The target was the transcription antitermination factor NusB from the Microgenomates group: MKSKNDPRHQQRIKSIQALFAWGITGNLDDDTISPVIGEISKIDDLIKTAAPKWPIEQINKVELAILRYAIWELKNQPQTPPKVIIDEAIEISKEFCDTNSSAFVNAVLGNIYKKQNG

The starting binder was a 91-residue minibinder: MSPAERRREIARKFRVIRIFTGMTLEGLDAIGRTLRKDVRDIRASDSLGRGEKRRKIREAIRRFHRDTRSTLKEHREKVRELLRAIRELAQ

Structure prediction before any mutation:
């Protein structure tokens, strides 16, 4: 309900917007996403494994930015429950891409989380 | 679906169009900034000859056009999808 005004929700959105721009240009204009970029190869490998039928370049660029940030959080923010991270990514994908677009995000993050805990 | 639920869903889809358009504009701005930065860096290089500078500037301009076309194509496709869904809900 009030997640849109939550500072953590807003920070996620800002980081996702920066990753989206980086995904287009390859230029790092926003220092706050440097940690995500530093792990981008590992993050993209996880995406490829979880969605092997979808080359990275064919994934919608906004959805890709959402996935990259969420995966970085799953790997690097153990104090944040994985369910919170996944639910936030799904909510942001509905807000930015529509409800039908969030199913892909949900499936990919679910697969990654299950494999890491299996 | 009730008439009220239908109206709310239509309004939500227009909000998605607005938000996605905002993202597209930020992407286009980043593409422009990248071209300006690339040209500045190429012109300032001490290690590149004039011919190589010319080639690299041409490559930067090609990337600018490619990225611009791709970004606008994605925006058109998403907006068209959303408008189609709105029209179906409005029937």
């Amino acid at each position: 309900m009030k997640s849109k005004n939550d500072p953590r929700h807003q920070q996620r959105i800002k980081s996702i917007q920066a990753l989206f721009a980086w995904g287009i240009t390859g230029n790092l204009d926003d220092d706050t996403i440097s940690p995500v970029i530093g792990e981008i190869s590992k993050i993209d490998d996880l995406i490829k494994t979880a969605a092997p039928k979808w080359p990275i370049e064919q994934i919608n660029k906004v959805e890709l930015a959402i996935l990259r940030y969420a995966i970085w959080e799953l790997k690097n923010q153990p104090q944040t429950p994985p369910k919170v991270i996944i639910d936030e990514a799904i909510e942001i994908s509905k807000e930015f891409c529509d409800t039908n677009s969030s199913a892909f995000v949900n499936a990919v993050l679910g697969n990654i989380y299950k494999k890491q805990n299996g | 679906m009730s008439p009220a639920e239908r109206r709310r869903e239509i309004a939500r889809k227009f909000r998605v169009i607005r938000i996605f358009t905002g993202m597209t504009l930020e992407g286009l701005d980043a593409i422009g900034r990248t071209l300006r930065k690339d040209v500045r860096d190429i012109r300032a290089s001490d290690s590149l000859g004039r011919g190589e500078k010319r080639r690299k500037i041409r490559e930067a301009i090609r990337r600018f056009h490619r990225d611009t076309r791709s970004t606008l194509k994605e925006h058109r496709e998403k907006v068209r999808e959303l408008l189609r869904a709105i029209r179906e809900l409005a029937q």

The site brought together three stretches of NusB. The first ran from Q17 to D29 and presented F20, A21 and I24. The second, I59 to E63, set V62 among polar neighbours. The third, K94 to S101, placed F96 and C97 beside an acidic loop residue, D98. The binder lay across them with two helices, helix 1 supplying most of the contacts.

None of these binders was made or assayed, so the structures and binding effects are all predictions. Each mutant was built on, and compared with, the best design at that point, called the parent.

## Mutant 1: L82F

L82F, in binder helix 2, ranked worse than the parent. The leucine had rested against target D98, and the phenylalanine reached C97 as well. Elsewhere, however, binder K78 lost its hydrogen bond to the target C97 backbone, and binder T34 its packing against target T25. The larger ring may have nudged the binder out of register, and it was not kept.

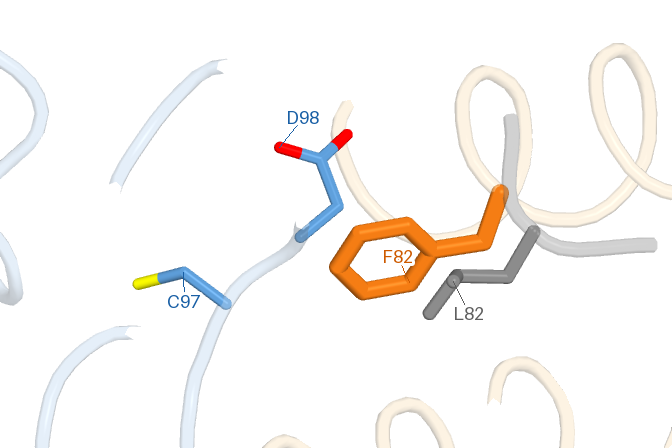
L82F beside target C97 and D98, with the old side chain in gray, the new one in orange and target residues in blue. In every panel, a dashed line is a polar contact in that particular model; the description keeps to bonds found in a majority of the models.

## Mutant 2: I31N

With I31N in helix 1, the design was far less likely to bind, by the model. The isoleucine had made a hydrophobic contact with target I24, whereas the mutant could not be placed reliably on NusB. A polar amide is probably a poor partner for that aliphatic side chain, since it would shed water without gaining hydrogen bonds.

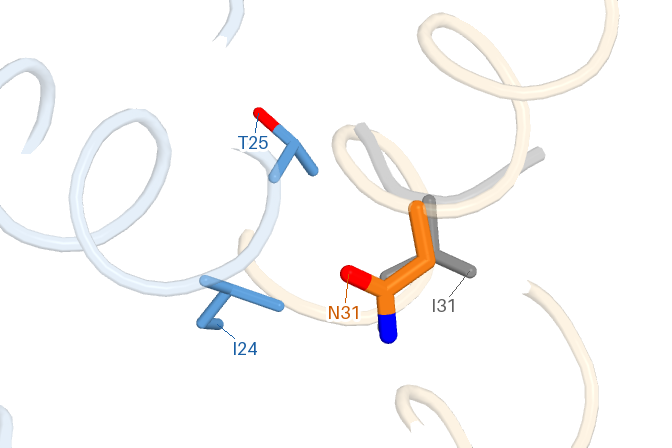
I31N superposed on the parent's pose, near target I24 and T25.

## Mutant 3: M23V, G27L and K78F

Combining M23V and G27L in helix 1 with K78F in helix 2 made predicted binding far weaker. Binder M23 had spanned target Q17, F20, V62 and F96, while G27 grazed target F20 and I24, and K78 bonded to the target C97 backbone. No dependable complex emerged. Valine may have been too short, or leucine too bulky, and a phenylalanine ring cannot replace lysine's hydrogen bond, but these effects could not be separated.

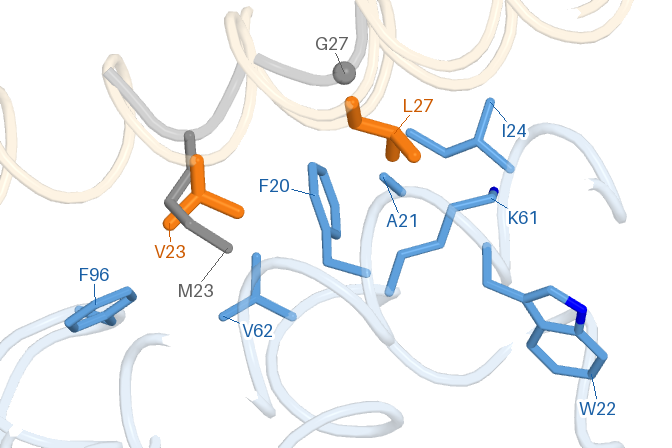
M23V and G27L overlaid on the parent's pose, among target residues including F20, I24, V62 and F96.

## Mutant 4: T34Y

T34Y ranked far worse. This helix 1 threonine had sat against target T25 and hydrogen-bonded to N27, and with tyrosine there the binder's position became uncertain. Both residues carry a hydroxyl, but tyrosine holds it at the end of a long, rigid ring, which probably could not fit the same close approach.

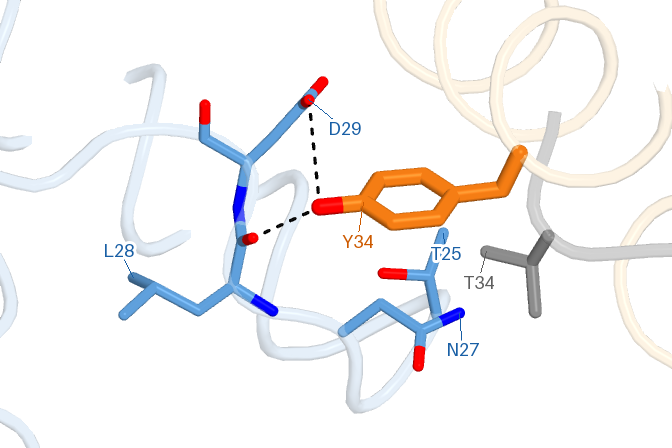
T34Y with target T25, N27, L28 and D29.

## Mutant 5: V16T, D67V and T71I

V16T in helix 1, together with D67V and T71I in helix 2, gave much weaker predicted binding. In the parent, V16 lay against target C97 and D67 against target I24, which T71 only brushed. The mutant had no trustworthy pose. Putting a hydroxyl into the nonpolar contact at position 16 was one plausible cost, although either helix 2 mutation could have contributed.

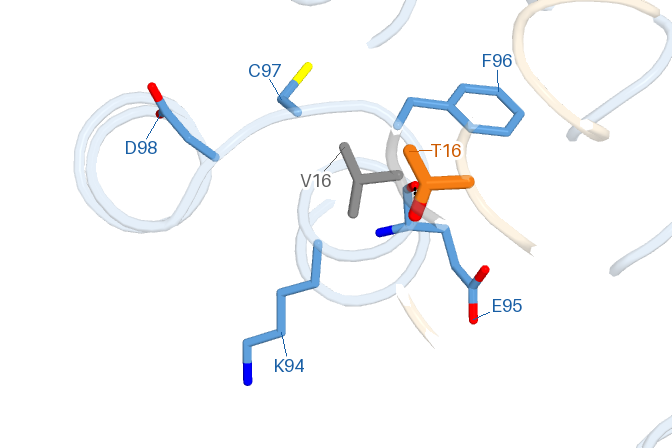
V16T beside the target stretch from K94 to D98.

## Mutant 6: R12L, V16K and K78L

The mutant carrying R12L, V16K and K78L was far less likely to bind, by the model. All three binder positions had faced one part of the target: R12 formed a salt bridge with D98, V16 touched C97, and K78 bonded to the C97 backbone. No clear binding mode remained. Leucine side chains can make neither polar interaction, and lysine put a charge in place of a small hydrophobic group, so several causes were possible.

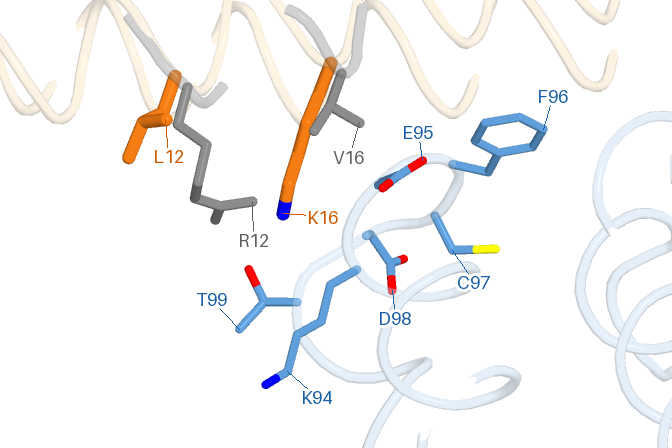
V16K and R12L alongside target residues K94 to T99.

## Mutant 7: D67N

D67N, in helix 2, ranked better than the parent, which was still the starting design. Asparagine kept the aspartate's packing against target I24 and added a hydrogen bond to that residue's backbone. The two side chains are nearly the same shape, but the amide is neutral and can donate a hydrogen bond, which likely suited a backbone partner next to a hydrophobic side chain. This mutant became the parent.

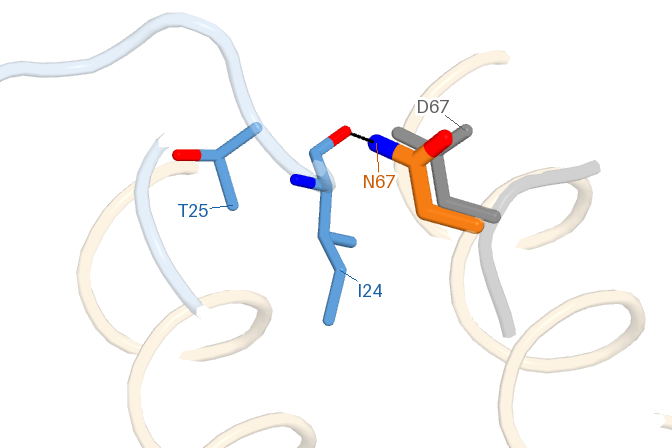
D67N next to target I24 and T25.

## Mutant 8: A30I

A30I made predicted binding much weaker. The helix 1 alanine had only skimmed target A21 and T25, and the isoleucine mutant could not be positioned with confidence. A light contact need not mean spare room: the branched side chain may have held the helix away from the surface.

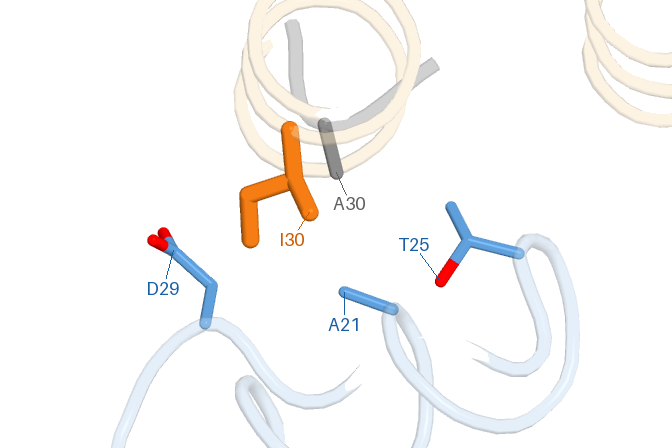
A30I with target A21, T25 and D29.

## Mutant 9: E74Q

With E74Q in helix 2, predicted binding was far stronger. The glutamate had packed against target N60 and K61, with hydrogen bonds to N60 and the K61 backbone. Glutamine kept all but the bond to N60, and binder F20 now settled against target N60 too. These small shifts do not explain so large a gain, although a neutral amide may have been cheaper to bury than a carboxylate. E74Q joined D67N in the parent.

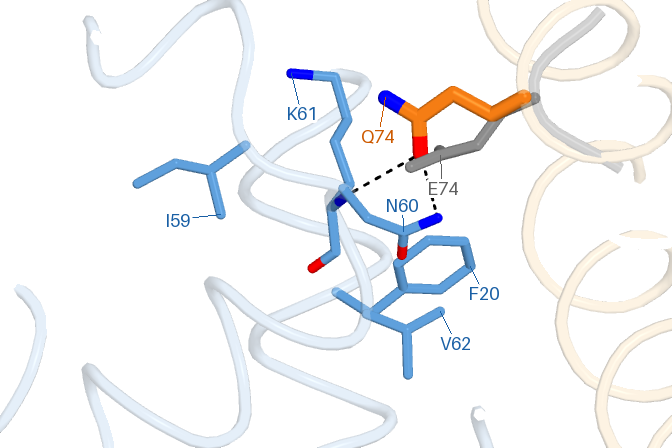
E74Q near target F20 and residues I59 to V62.

## Mutant 10: F20L, E26T and T34D

F20L, E26T and T34D, all in helix 1, together ranked worse. Binder F20 had pressed against target N60, V62 and C97, whereas leucine only grazed V62 and F96. Position 26 stayed marginal to target Q17, and D34 retained the packing with target T25 and the hydrogen bond to N27.

Binder K78 gained a salt bridge with target E63, but binder R12 lost a hydrogen bond to target T99, and binder V16 and Q74 lost packing with target D98 and N60, respectively. Removing the ring was a plausible cause, though it was not tested alone.

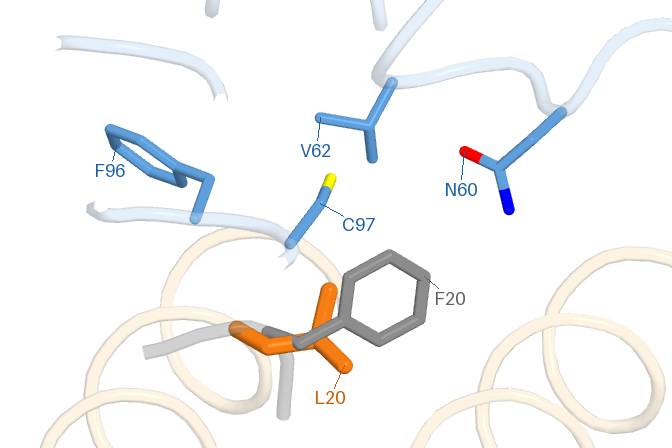
F20L facing target N60, V62, F96 and C97.

## Mutant 11: V16L, E26G and I31P

V16L, E26G and I31P left the design far less likely to bind, by the model. Binder V16 had contacted target C97 and D98, E26 had brushed target Q17, and I31 had covered target I24. The mutant had no reliable placement. Glycine and proline both tend to destabilize helices, so helix 1 itself may have suffered, and little could be concluded about leucine at position 16.

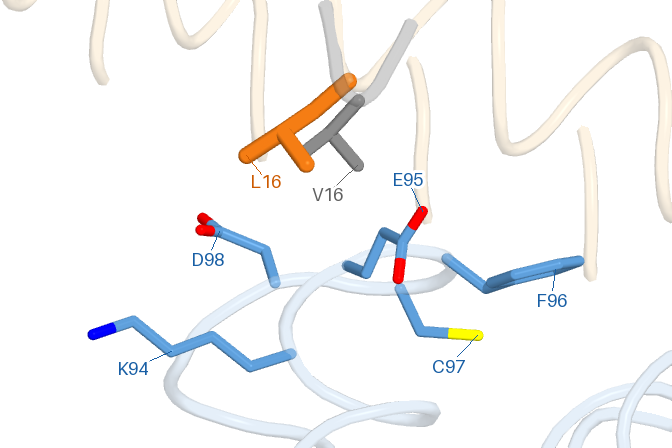
V16L superposed on the parent's pose, beside target K94 to D98.

## Mutant 12: E26D

E26D ranked about the same as the parent. The glutamate had scarcely reached target Q17, and the shorter aspartate made no consistent contact with NusB. An acid at this helix 1 position apparently contributed little, and the parent was retained.

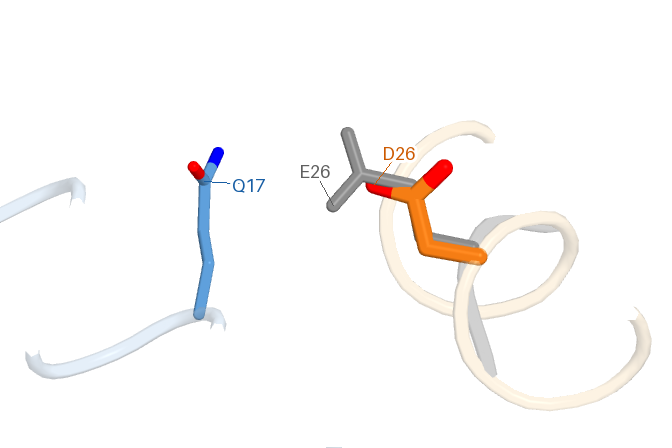
E26D opposite target Q17.

## Mutant 13: E81Y

For E81Y, in helix 2, predicted binding was far weaker. The glutamate had been at the edge of contact with target N100, and tyrosine formed a hydrogen bond to it, while binder Q74 lost its packing against target N60. That exchange hardly accounts for the size of the drop, but it shows that a new hydrogen bond need not improve a design.

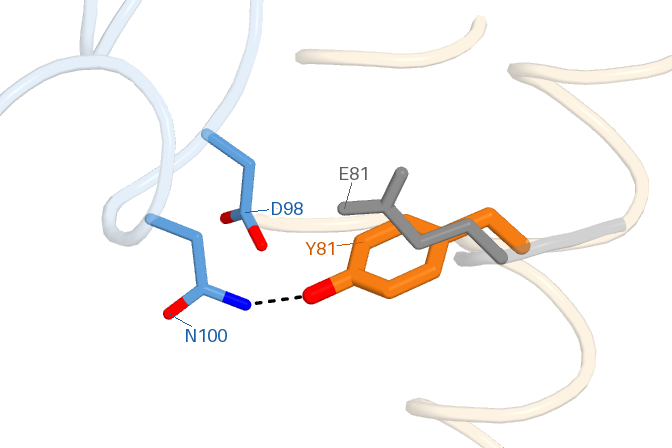
E81Y with target D98 and N100.

## Mutant 14: I19L, F20Y and E26Y

The helix 1 combination of I19L, F20Y and E26Y was more likely to bind, by the model. L19 lay against target E95 and F96, as the isoleucine had. Y20 kept a ring against target V62 and C97, added F96, and hydrogen-bonded to N60. Y26 packed against target Q17 and A21, a surface the glutamate had hardly used, and binder V16 picked up target F96.

Either tyrosine could have helped, one by offering a hydroxyl at the polar rim of a hydrophobic patch and the other by covering more surface, but no mutation was isolated. All three were carried into the parent.

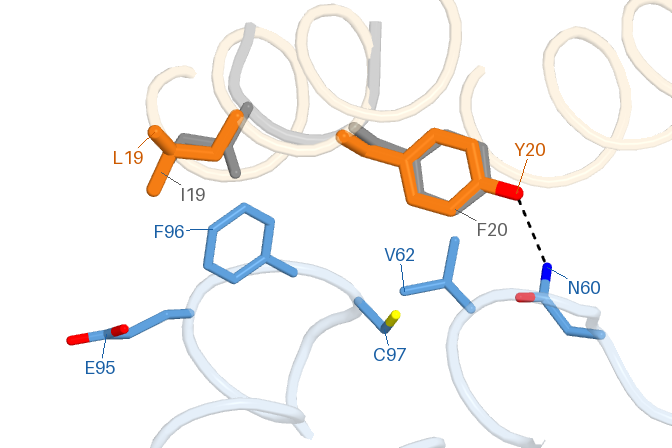
F20Y and I19L with target N60, V62, E95, F96 and C97.

## Mutant 15: V16K

V16K, this time on its own, ranked worse. Valine had nestled against target F96, C97 and D98, and lysine traded that packing for hydrogen bonds to the target K94 and C97 backbones. Nearby charges rearranged as well: binder K78 gained salt bridges with target E63 and D98, binder R12 left target K94, and binder E81 replaced E9 as the acid close to D98. The new polar interactions apparently did not repay the loss of a compact nonpolar fit.

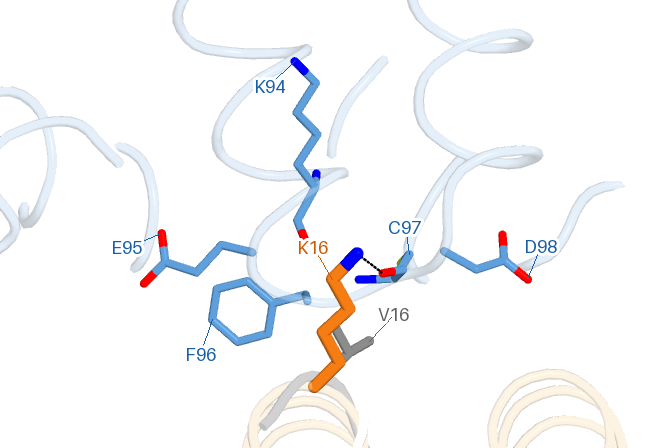
V16K against target residues K94 to D98.

## Mutant 16: R12Y, Y20W and K37S

With R12Y, Y20W and K37S in helix 1, predicted binding was weaker. Y12 bonded to the target K94 backbone but gave up arginine's salt bridge with D98 and hydrogen bond to T99. W20 packed against target N60, V62 and C97 without the tyrosine's bond to N60 or its contact with F96. Position 37 lost only a glancing contact with target N27.

Target D98 also swapped binder K13 for K78 as a salt-bridge partner, and binder V16 slipped off target F96. Positions 12 and 20 seemed the likelier causes, but their shares were unresolved. The parent was kept.

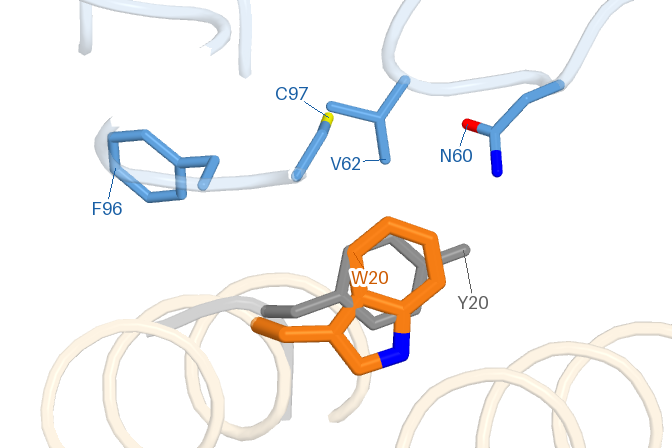
Y20W among target N60, V62, F96 and C97.

## The resulting design

The best design was mutant 14, which carried I19L, F20Y, E26Y, D67N and E74Q and ranked far better than the start: MSPAERRREIARKFRVIRLYTGMTLYGLDAIGRTLRKDVRDIRASDSLGRGEKRRKIREAIRRFHRNTRSTLKQHREKVRELLRAIRELAQ

Its interface with NusB was predicted with confidence.

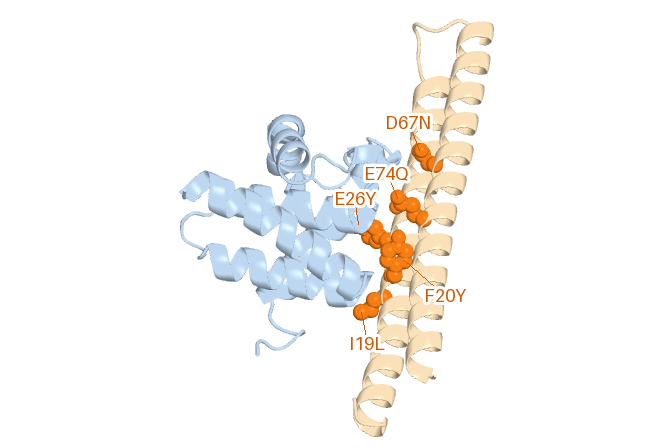
The whole final complex, with NusB in pale blue, the binder in pale orange and the side chains that differ from the start as orange spheres.

## What NusB wants from a binder

The predictions favor a largely hydrophobic face on helix 1, with binder V16, L19, Y20 and M23 covering the patch around target V62, F96 and C97, and binder I31 covering target I24. Position 16 did best compact and nonpolar, and position 31 aliphatic. Tyrosines at 20 and 26 and methionine at 23 belonged to the favored arrangement, although the evidence for them came from combined mutations.

On helix 2, the clearest predicted gains came from neutral amides in place of acids, with N67 and Q74 bonding to the target backbone at I24 and K61. Around the edge, the best design kept basic R12 and K13 at target D98, R33 at target D29 and K78 at the target C97 backbone, along with the small polar T34 at target N27.

The predictions argue against extra bulk at binder positions 30, 34, 81 and 82, lysine at 16 and asparagine at 31, and probably against helix-breaking residues in helix 1. They favor preserving the existing fit, since several mutants gained a contact, gave up others and ranked worse.